The target is a prolyl 4-hydroxylase alpha subunit Fe(2+) 2OG dioxygenase domain-containing protein.

Target sequence: MFRPPYWSHDNIKLSDNIINKLKSRLSNIELIDNHKSSYWMNQEYADQRPDEFLNERYDIIVEDIVKNVGAFNKSTYTYTYWSQLYDQGNNIGEHNHVPSDISWVHFVDVPEQKCFRFTDTQGNTLVPDGQSSGDIICFPSWLWHETIPTNEQRLIVSGNITFTY

Starting minibinder sequence: MSEKIESLKIALRRALPLGVSANVLLAQIESFKGYVSDEELALWKAAAEEVKQEYYDEYGINPDNL

Structure prediction before any mutation:
């Protein structure tokens, strides 16, 4: 069954212990591309799953996402994910995740200010609902998007799903 | 063509060989109606029609209902 342009997974709250572990782990790394990300912690496997202690949790979430995406039901899949910490005023500009197929963002610990939006060829933006702590937004990887700077720190986990034969 | 449209075409070219029908891809694009401008949506639909034609030219198979 094909899904709408973007959709929400059920809200999943990570425990305070996990949130504190992520923040501690990320606070001590180098600022690259205007944020701190586990993406760069393992340079040999930069687009793998550098926060391996979260694998069991995201294995379940990703399986649920794939089951709800009927268009790729004849395929197997792999997935990657990483964590990102944005201090006040930090953001990433427009990008997408082609050639992955489905992308997702878990708003692990975020302020009430919206911090994520899609962008188009005309310079217009679309700010999706469902960006509170625990929310997960899923979307086709070809959608261009960016983060919006906020007045507070925010912690997200981002991931990509790639279908294969 | 813009980098954004080329990214869409790359995604569409990936999906057809995986068995995702062109009708499903066009329905995905159409689901953005009301969320993006009609002009943007038309650009996306045109890109999808180009990828459909590329597929037909290469394989001789109508991808509408893969």
């Amino acid at each position: 069954m094909f899904r709408p342009p973007y959709w929400s997974h059920d809200n999943i709250k990570l425990s305070d212990n996990i949130i504190n572990k992520l923040k501690s782990r990320l606070s001590n790394i180098e600022l690259i591309d205007n944020h701190k990300s586990s993406y760069w912690m393992n340079q040999e496997y930069a687009d793998q799953r550098p926060d391996e202690f979260l694998n069991e949790r995201y294995d379940i979430i990703v399986e649920d996402i794939v089951k709800n995406v009927g268009a790729f039901n004849k395929s197997t899949y792999t997935y990657t994910y990483w964590s990102q910490l944005y201090d006040q005023g930090n953001n990433i500009g427009e990008h997408n995740h082609v050639p992955s197929d489905i992308s997702w963002v878990h708003f692990v610990d975020v302020p009430e200010q919206k911090c994520f939006r899609f962008t188009d060829t005309q310079g217009n933006t679309l700010v999706p609902d469902g960006q509170s702590s625990g929310d997960i937004i899923c979307f086709p990887s070809w959608l261009w998007h960016e983060t919006i700077p906020t007045n507070e720190q925010r912690l997200i986990v981002s991931g990509n799903i790639t279908f294969t034969y | 063509m813009s980098e954004k449209i080329e990214s869409l075409k790359i995604a569409l070219r990936r999906a057809l060989p995986l068995g995702v029908s062109a009708n499903v891809l066009l329905a995905q694009i159409e689901s953005f109606k009301g969320y993006v401008s009609d002009e943007e949506l038309a650009l996306w639909k045109a890109a999808a029609e180009e990828v459909k034609q590329e597929y037909y030219d290469e394989y001789g198979i109508n991808p509408d209902n893969l």

All structures and changes in binding described here come from calculation, not experiment.

What does the swap Q28L do in the binder's second helix? Predicted binding is about the same as for the starting design, which remains the baseline, the best design so far. Q28 only grazes target P140 and W142, and leucine makes no lasting contact. Binder W44 picks up target L143, with no net benefit.

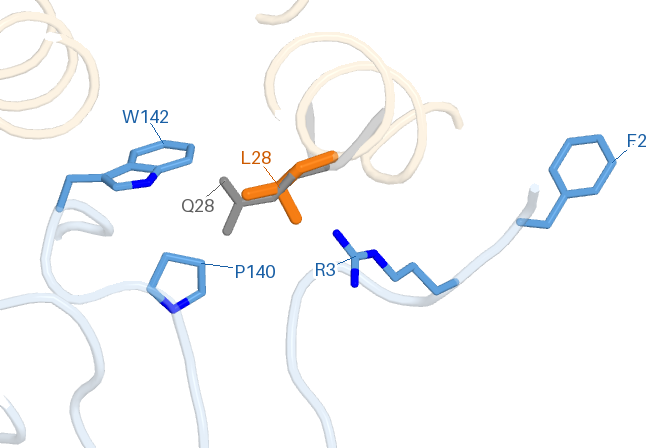
Q28L is shown with target F2, R3, P140 and W142, with the old side chain gray, the new one orange and target residues blue. Dashes in these pictures mark polar contacts in a single prediction; the text goes by what most predictions agree on, which may be fewer bonds.

How does F32V, further along that helix, fare? It ranks far worse and is dropped. F32 rests against target P5, W142 and L143, a hydrophobic patch well suited to an aromatic ring. With valine, the calculation finds no reliable placement for the binder, probably because the short side chain cannot fill the patch.

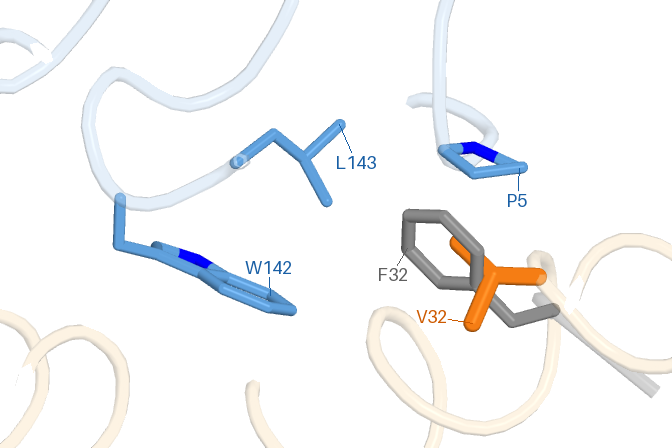
F32V is laid onto the baseline's pose, with target P5, W142 and L143.

Does V24I, also in helix 2, change anything? The swap is predicted to be neutral and is not kept. Valine brushes target A71, while isoleucine brushes target F2. Trading one marginal contact for another seems to matter little.

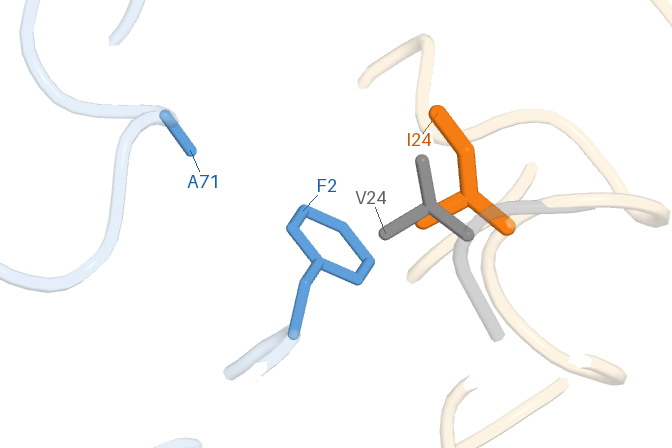
V24I is shown with target F2 and A71.

What happens with L18V in helix 1? Predicted affinity falls, so leucine stays. L18 nestles among target F72, F163, T164 and Y165, but valine reaches only Y165. Binder V20 also loses target F72, although binder S21 gains it and binder S7 meets target V98. This largely aromatic cluster appears to need leucine's extra reach.

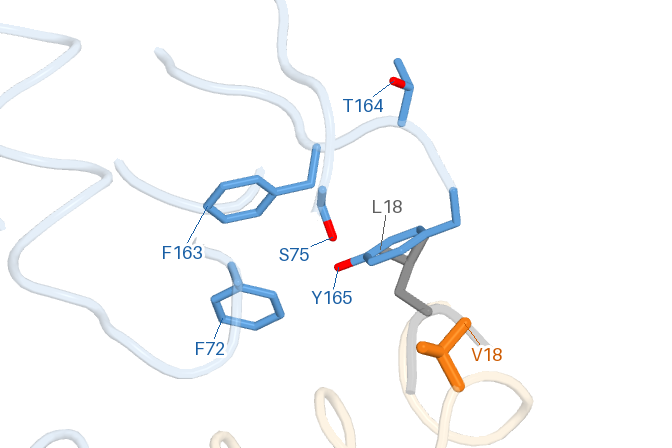
L18V is shown with target F72, S75, F163, T164 and Y165.

How does the calculation treat S7F, earlier in helix 1? It strongly disfavors the variant, and the baseline stands. The serine hydrogen-bonds to target N96, whereas the phenylalanine variant has no dependable binding mode. The ring cannot make that bond and may also be too bulky for the site.

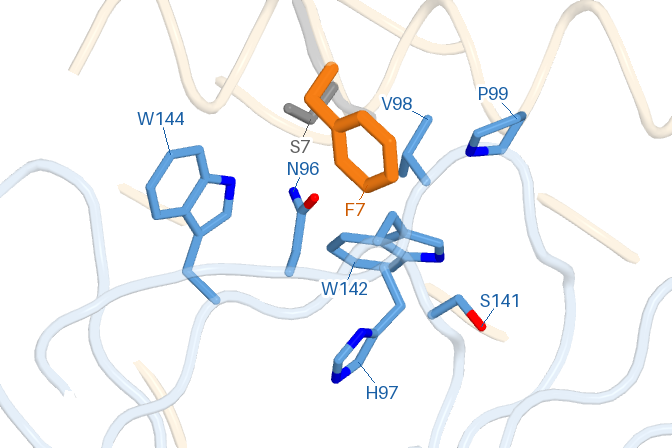
S7F is laid onto the baseline's pose, with target residues including N96, V98, W142 and W144.

What about L66F, at the binder's C-terminus? Predicted affinity is essentially unchanged, and the swap is left out. Neither side chain stays in touch with the target, so the added ring presumably has nothing there to grip.

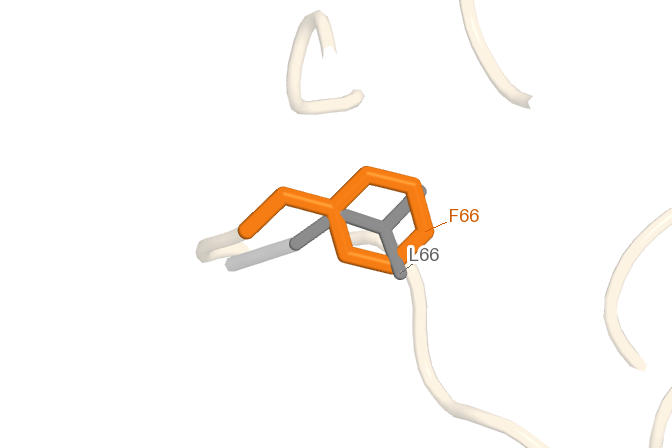
L66F is shown with no target residue near enough to draw.

What is the effect of P17K in helix 1? Predicted binding is stronger, and this variant becomes the baseline. Proline and lysine both just skim target Y165, so the contacts do not explain the gain. Proline lacks the backbone NH used in helical hydrogen bonding, and replacing it may steady the helix beside binder L18.

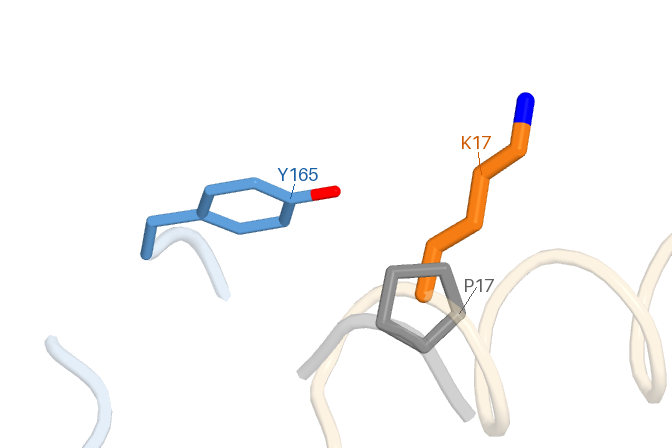
P17K is shown with target Y165.

How does K4S, near the start of helix 1, compare? Predicted affinity falls sharply, and lysine is retained. K4 forms a salt bridge with target E94, hydrogen-bonds to the backbone of target D120, and lies against target D120, T121 and W144. The serine variant cannot be placed with confidence. It likely lacks both the charge this acidic area favors and the length to reach it.

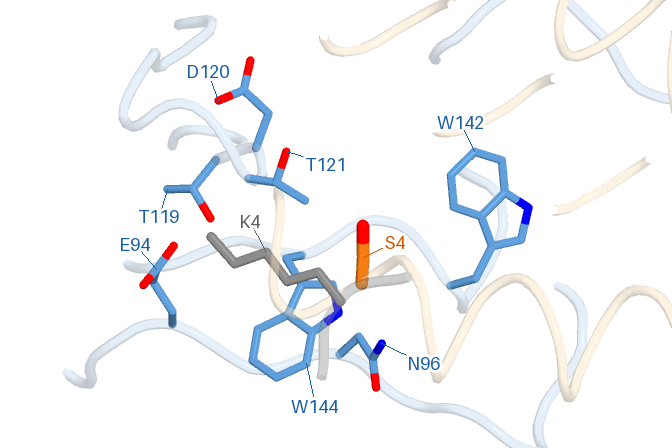
K4S is laid onto the baseline's pose, with target residues including E94, D120, T121 and W144.

What follows from I5T, next door? The swap is predicted to be deleterious and is discarded. Isoleucine leans on target T121, while the smaller, more polar threonine holds no consistent contact. Even this modest piece of nonpolar packing appears to count.

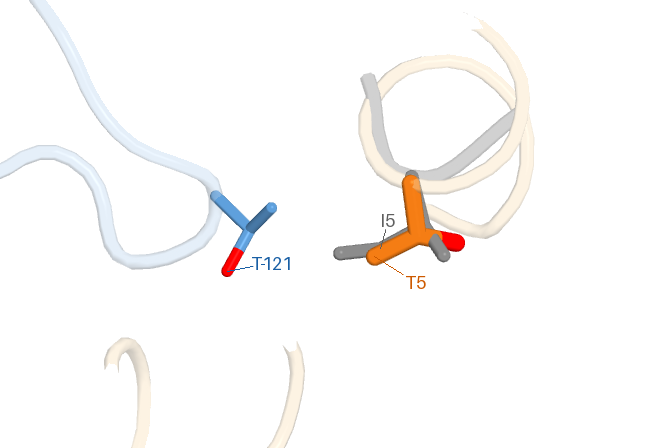
I5T is shown with target T121.

Where does I10Y, in the middle of helix 1, rank? It comes out level with the baseline and is not adopted. Tyrosine keeps isoleucine's contact with target V98 and adds target P99, but binder R14 loses its hydrogen bond to the P99 backbone. The gain and loss may cancel.

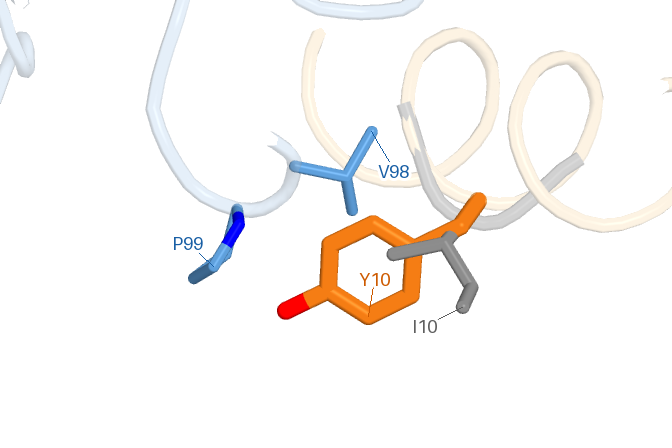
I10Y is shown with target V98 and P99.

What does L43M do in helix 3? The calculation neither favors nor disfavors it, so leucine remains. L43 sits at the fringe of target T121 and Q122, and the more flexible methionine settles against T121. That closer contact evidently adds little.

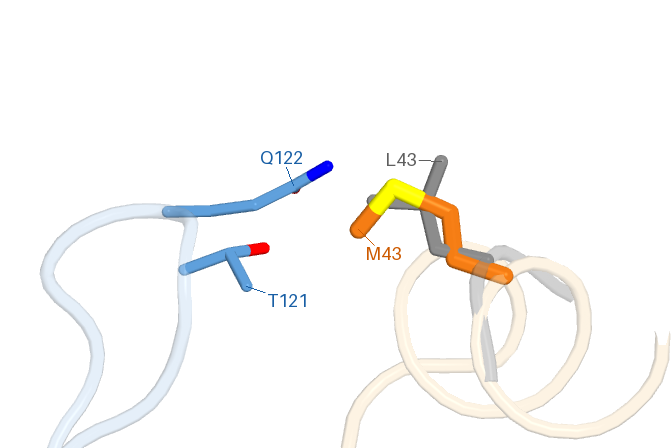
L43M is shown with target T121 and Q122.

How does E40Q, in the same helix, turn out? Predicted binding is much weaker, and the swap is rejected. E40 presses against target D120 and T121 and hydrogen-bonds to both the side chain and backbone of T121. Removing its negative charge beside D120 might look helpful, yet the glutamine variant yields no trustworthy complex. The carboxylate's strength as a hydrogen-bond acceptor may outweigh the repulsion.

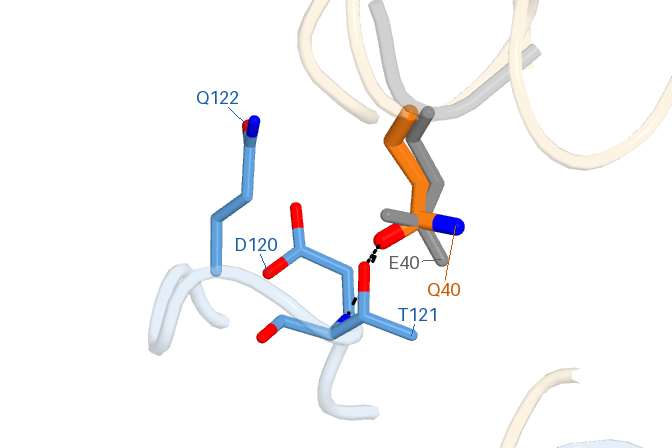
E40Q is laid onto the baseline's pose, with target D120, T121 and Q122.

What happens with F32L, back in helix 2? This variant ranks worse, so phenylalanine stays. Leucine holds target P5 but loses W142 and L143. Elsewhere, binder Y35 trades target L126 for a backbone hydrogen bond with target R3, and binder S7 and I10 gain target V98 and P99, respectively. Leucine costs less than valine did, suggesting that coverage of this patch depends on side-chain size.

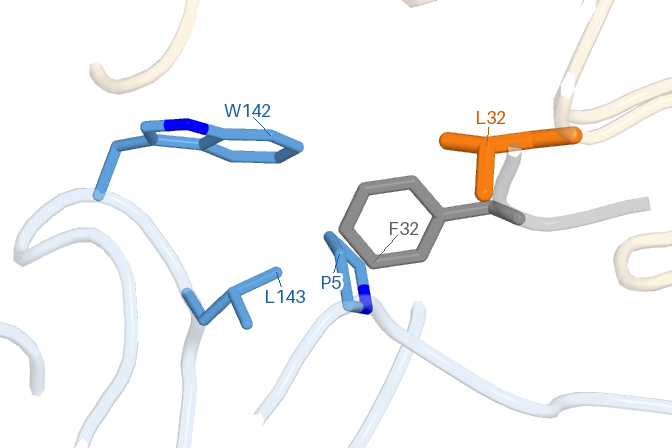
F32L is shown with target P5, W142 and L143.

What comes of W44Q in helix 3? Predicted affinity rises, and the swap joins P17K in the baseline. Glutamine lies against target W142, as tryptophan did, but other contacts shift. Binder S7 gains a hydrogen bond to target W144, binder S31 forms a backbone-to-backbone hydrogen bond with target R3, and binder F32 gains target P4. Meanwhile, F32 lets go of target L143 and binder Y35 leaves target L126. The slimmer side chain may let the binder seat itself better against the target's N-terminal loop.

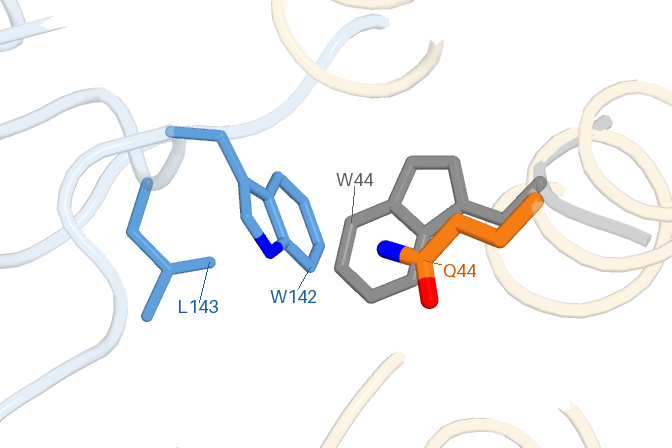
W44Q is shown with target W142 and L143.

How does S7V in helix 1 fare on this baseline? It is predicted to be highly deleterious and is not kept. S7 now hydrogen-bonds to target N96 and W144 and touches target V98, while the valine variant has no convincing bound arrangement. Valine and phenylalanine differ greatly in size but both lack a hydroxyl, which suggests that those hydrogen bonds matter.

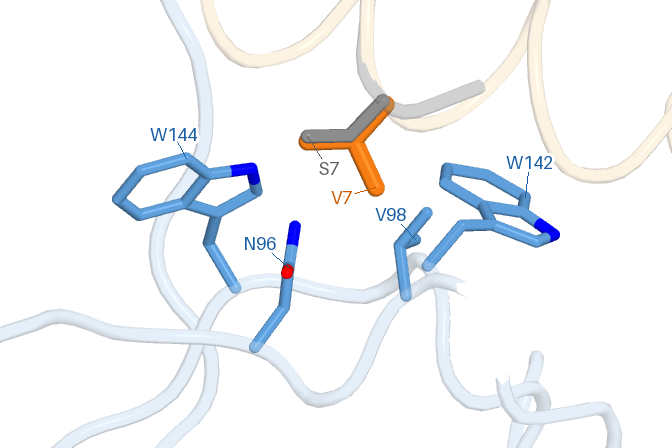
S7V is laid onto the baseline's pose, with target N96, V98, W142 and W144.

What is the result of S31Q in helix 2? The variant ranks far worse, and serine is retained. S31 bonds to target R3 backbone to backbone, which glutamine could in principle also do, so that contact alone does not explain why no reliable complex emerges. A longer side chain may crowd the target's N-terminal loop.

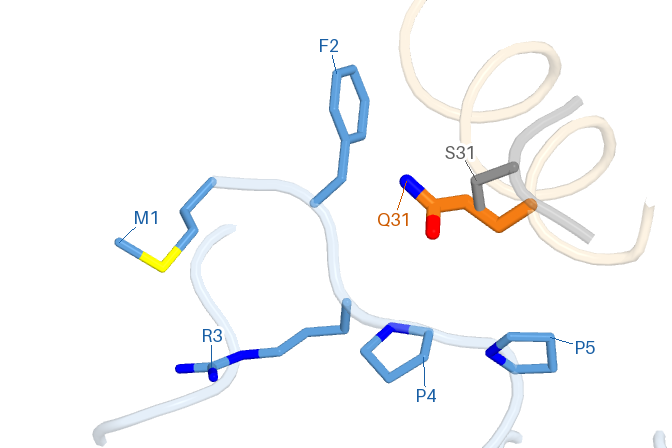
S31Q is shown with target M1, F2, R3, P4 and P5.

The best design overall carries P17K and W44Q, and its predicted binding is far stronger than that of the starting design, with a confidently modelled interface.

Final sequence: MSEKIESLKIALRRALKLGVSANVLLAQIESFKGYVSDEELALQKAAAEEVKQEYYDEYGINPDNL

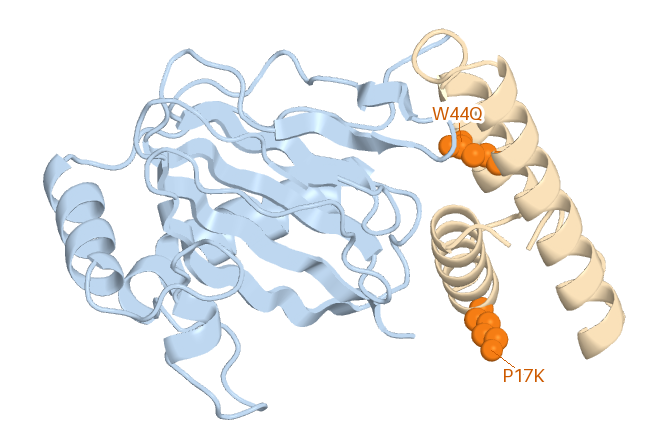
The final complex is shown with the target pale blue, the binder pale orange and the side chains that differ from the start as orange spheres.

What does this target want from a binder? Along helix 1, the predictions favor a long, positive K4 facing target E94 and D120, a nonpolar I5 on target T121, a small, hydrogen-bonding S7 between target N96 and W144, and an L18 that reaches into the cluster around target F72 and F163. Binder L8 and A11 on target W142, and binder R14 in a salt bridge with target D101, also contribute contacts, though they are untested.

In helices 2 and 3, the calculation favors a small S31 beside target R3, an aromatic F32 over target P4 and P5, and an acidic E40 bonding to target T121. It also prefers lysine to proline at binder position 17 and glutamine to tryptophan at 44. The swaps tried at binder positions 10, 24, 28, 43 and 66 make little predicted difference. The predictions argue against shrinking the side chains at 4, 5, 18 or 32, making position 7 nonpolar, enlarging position 31, or neutralizing E40 merely because a like charge sits nearby.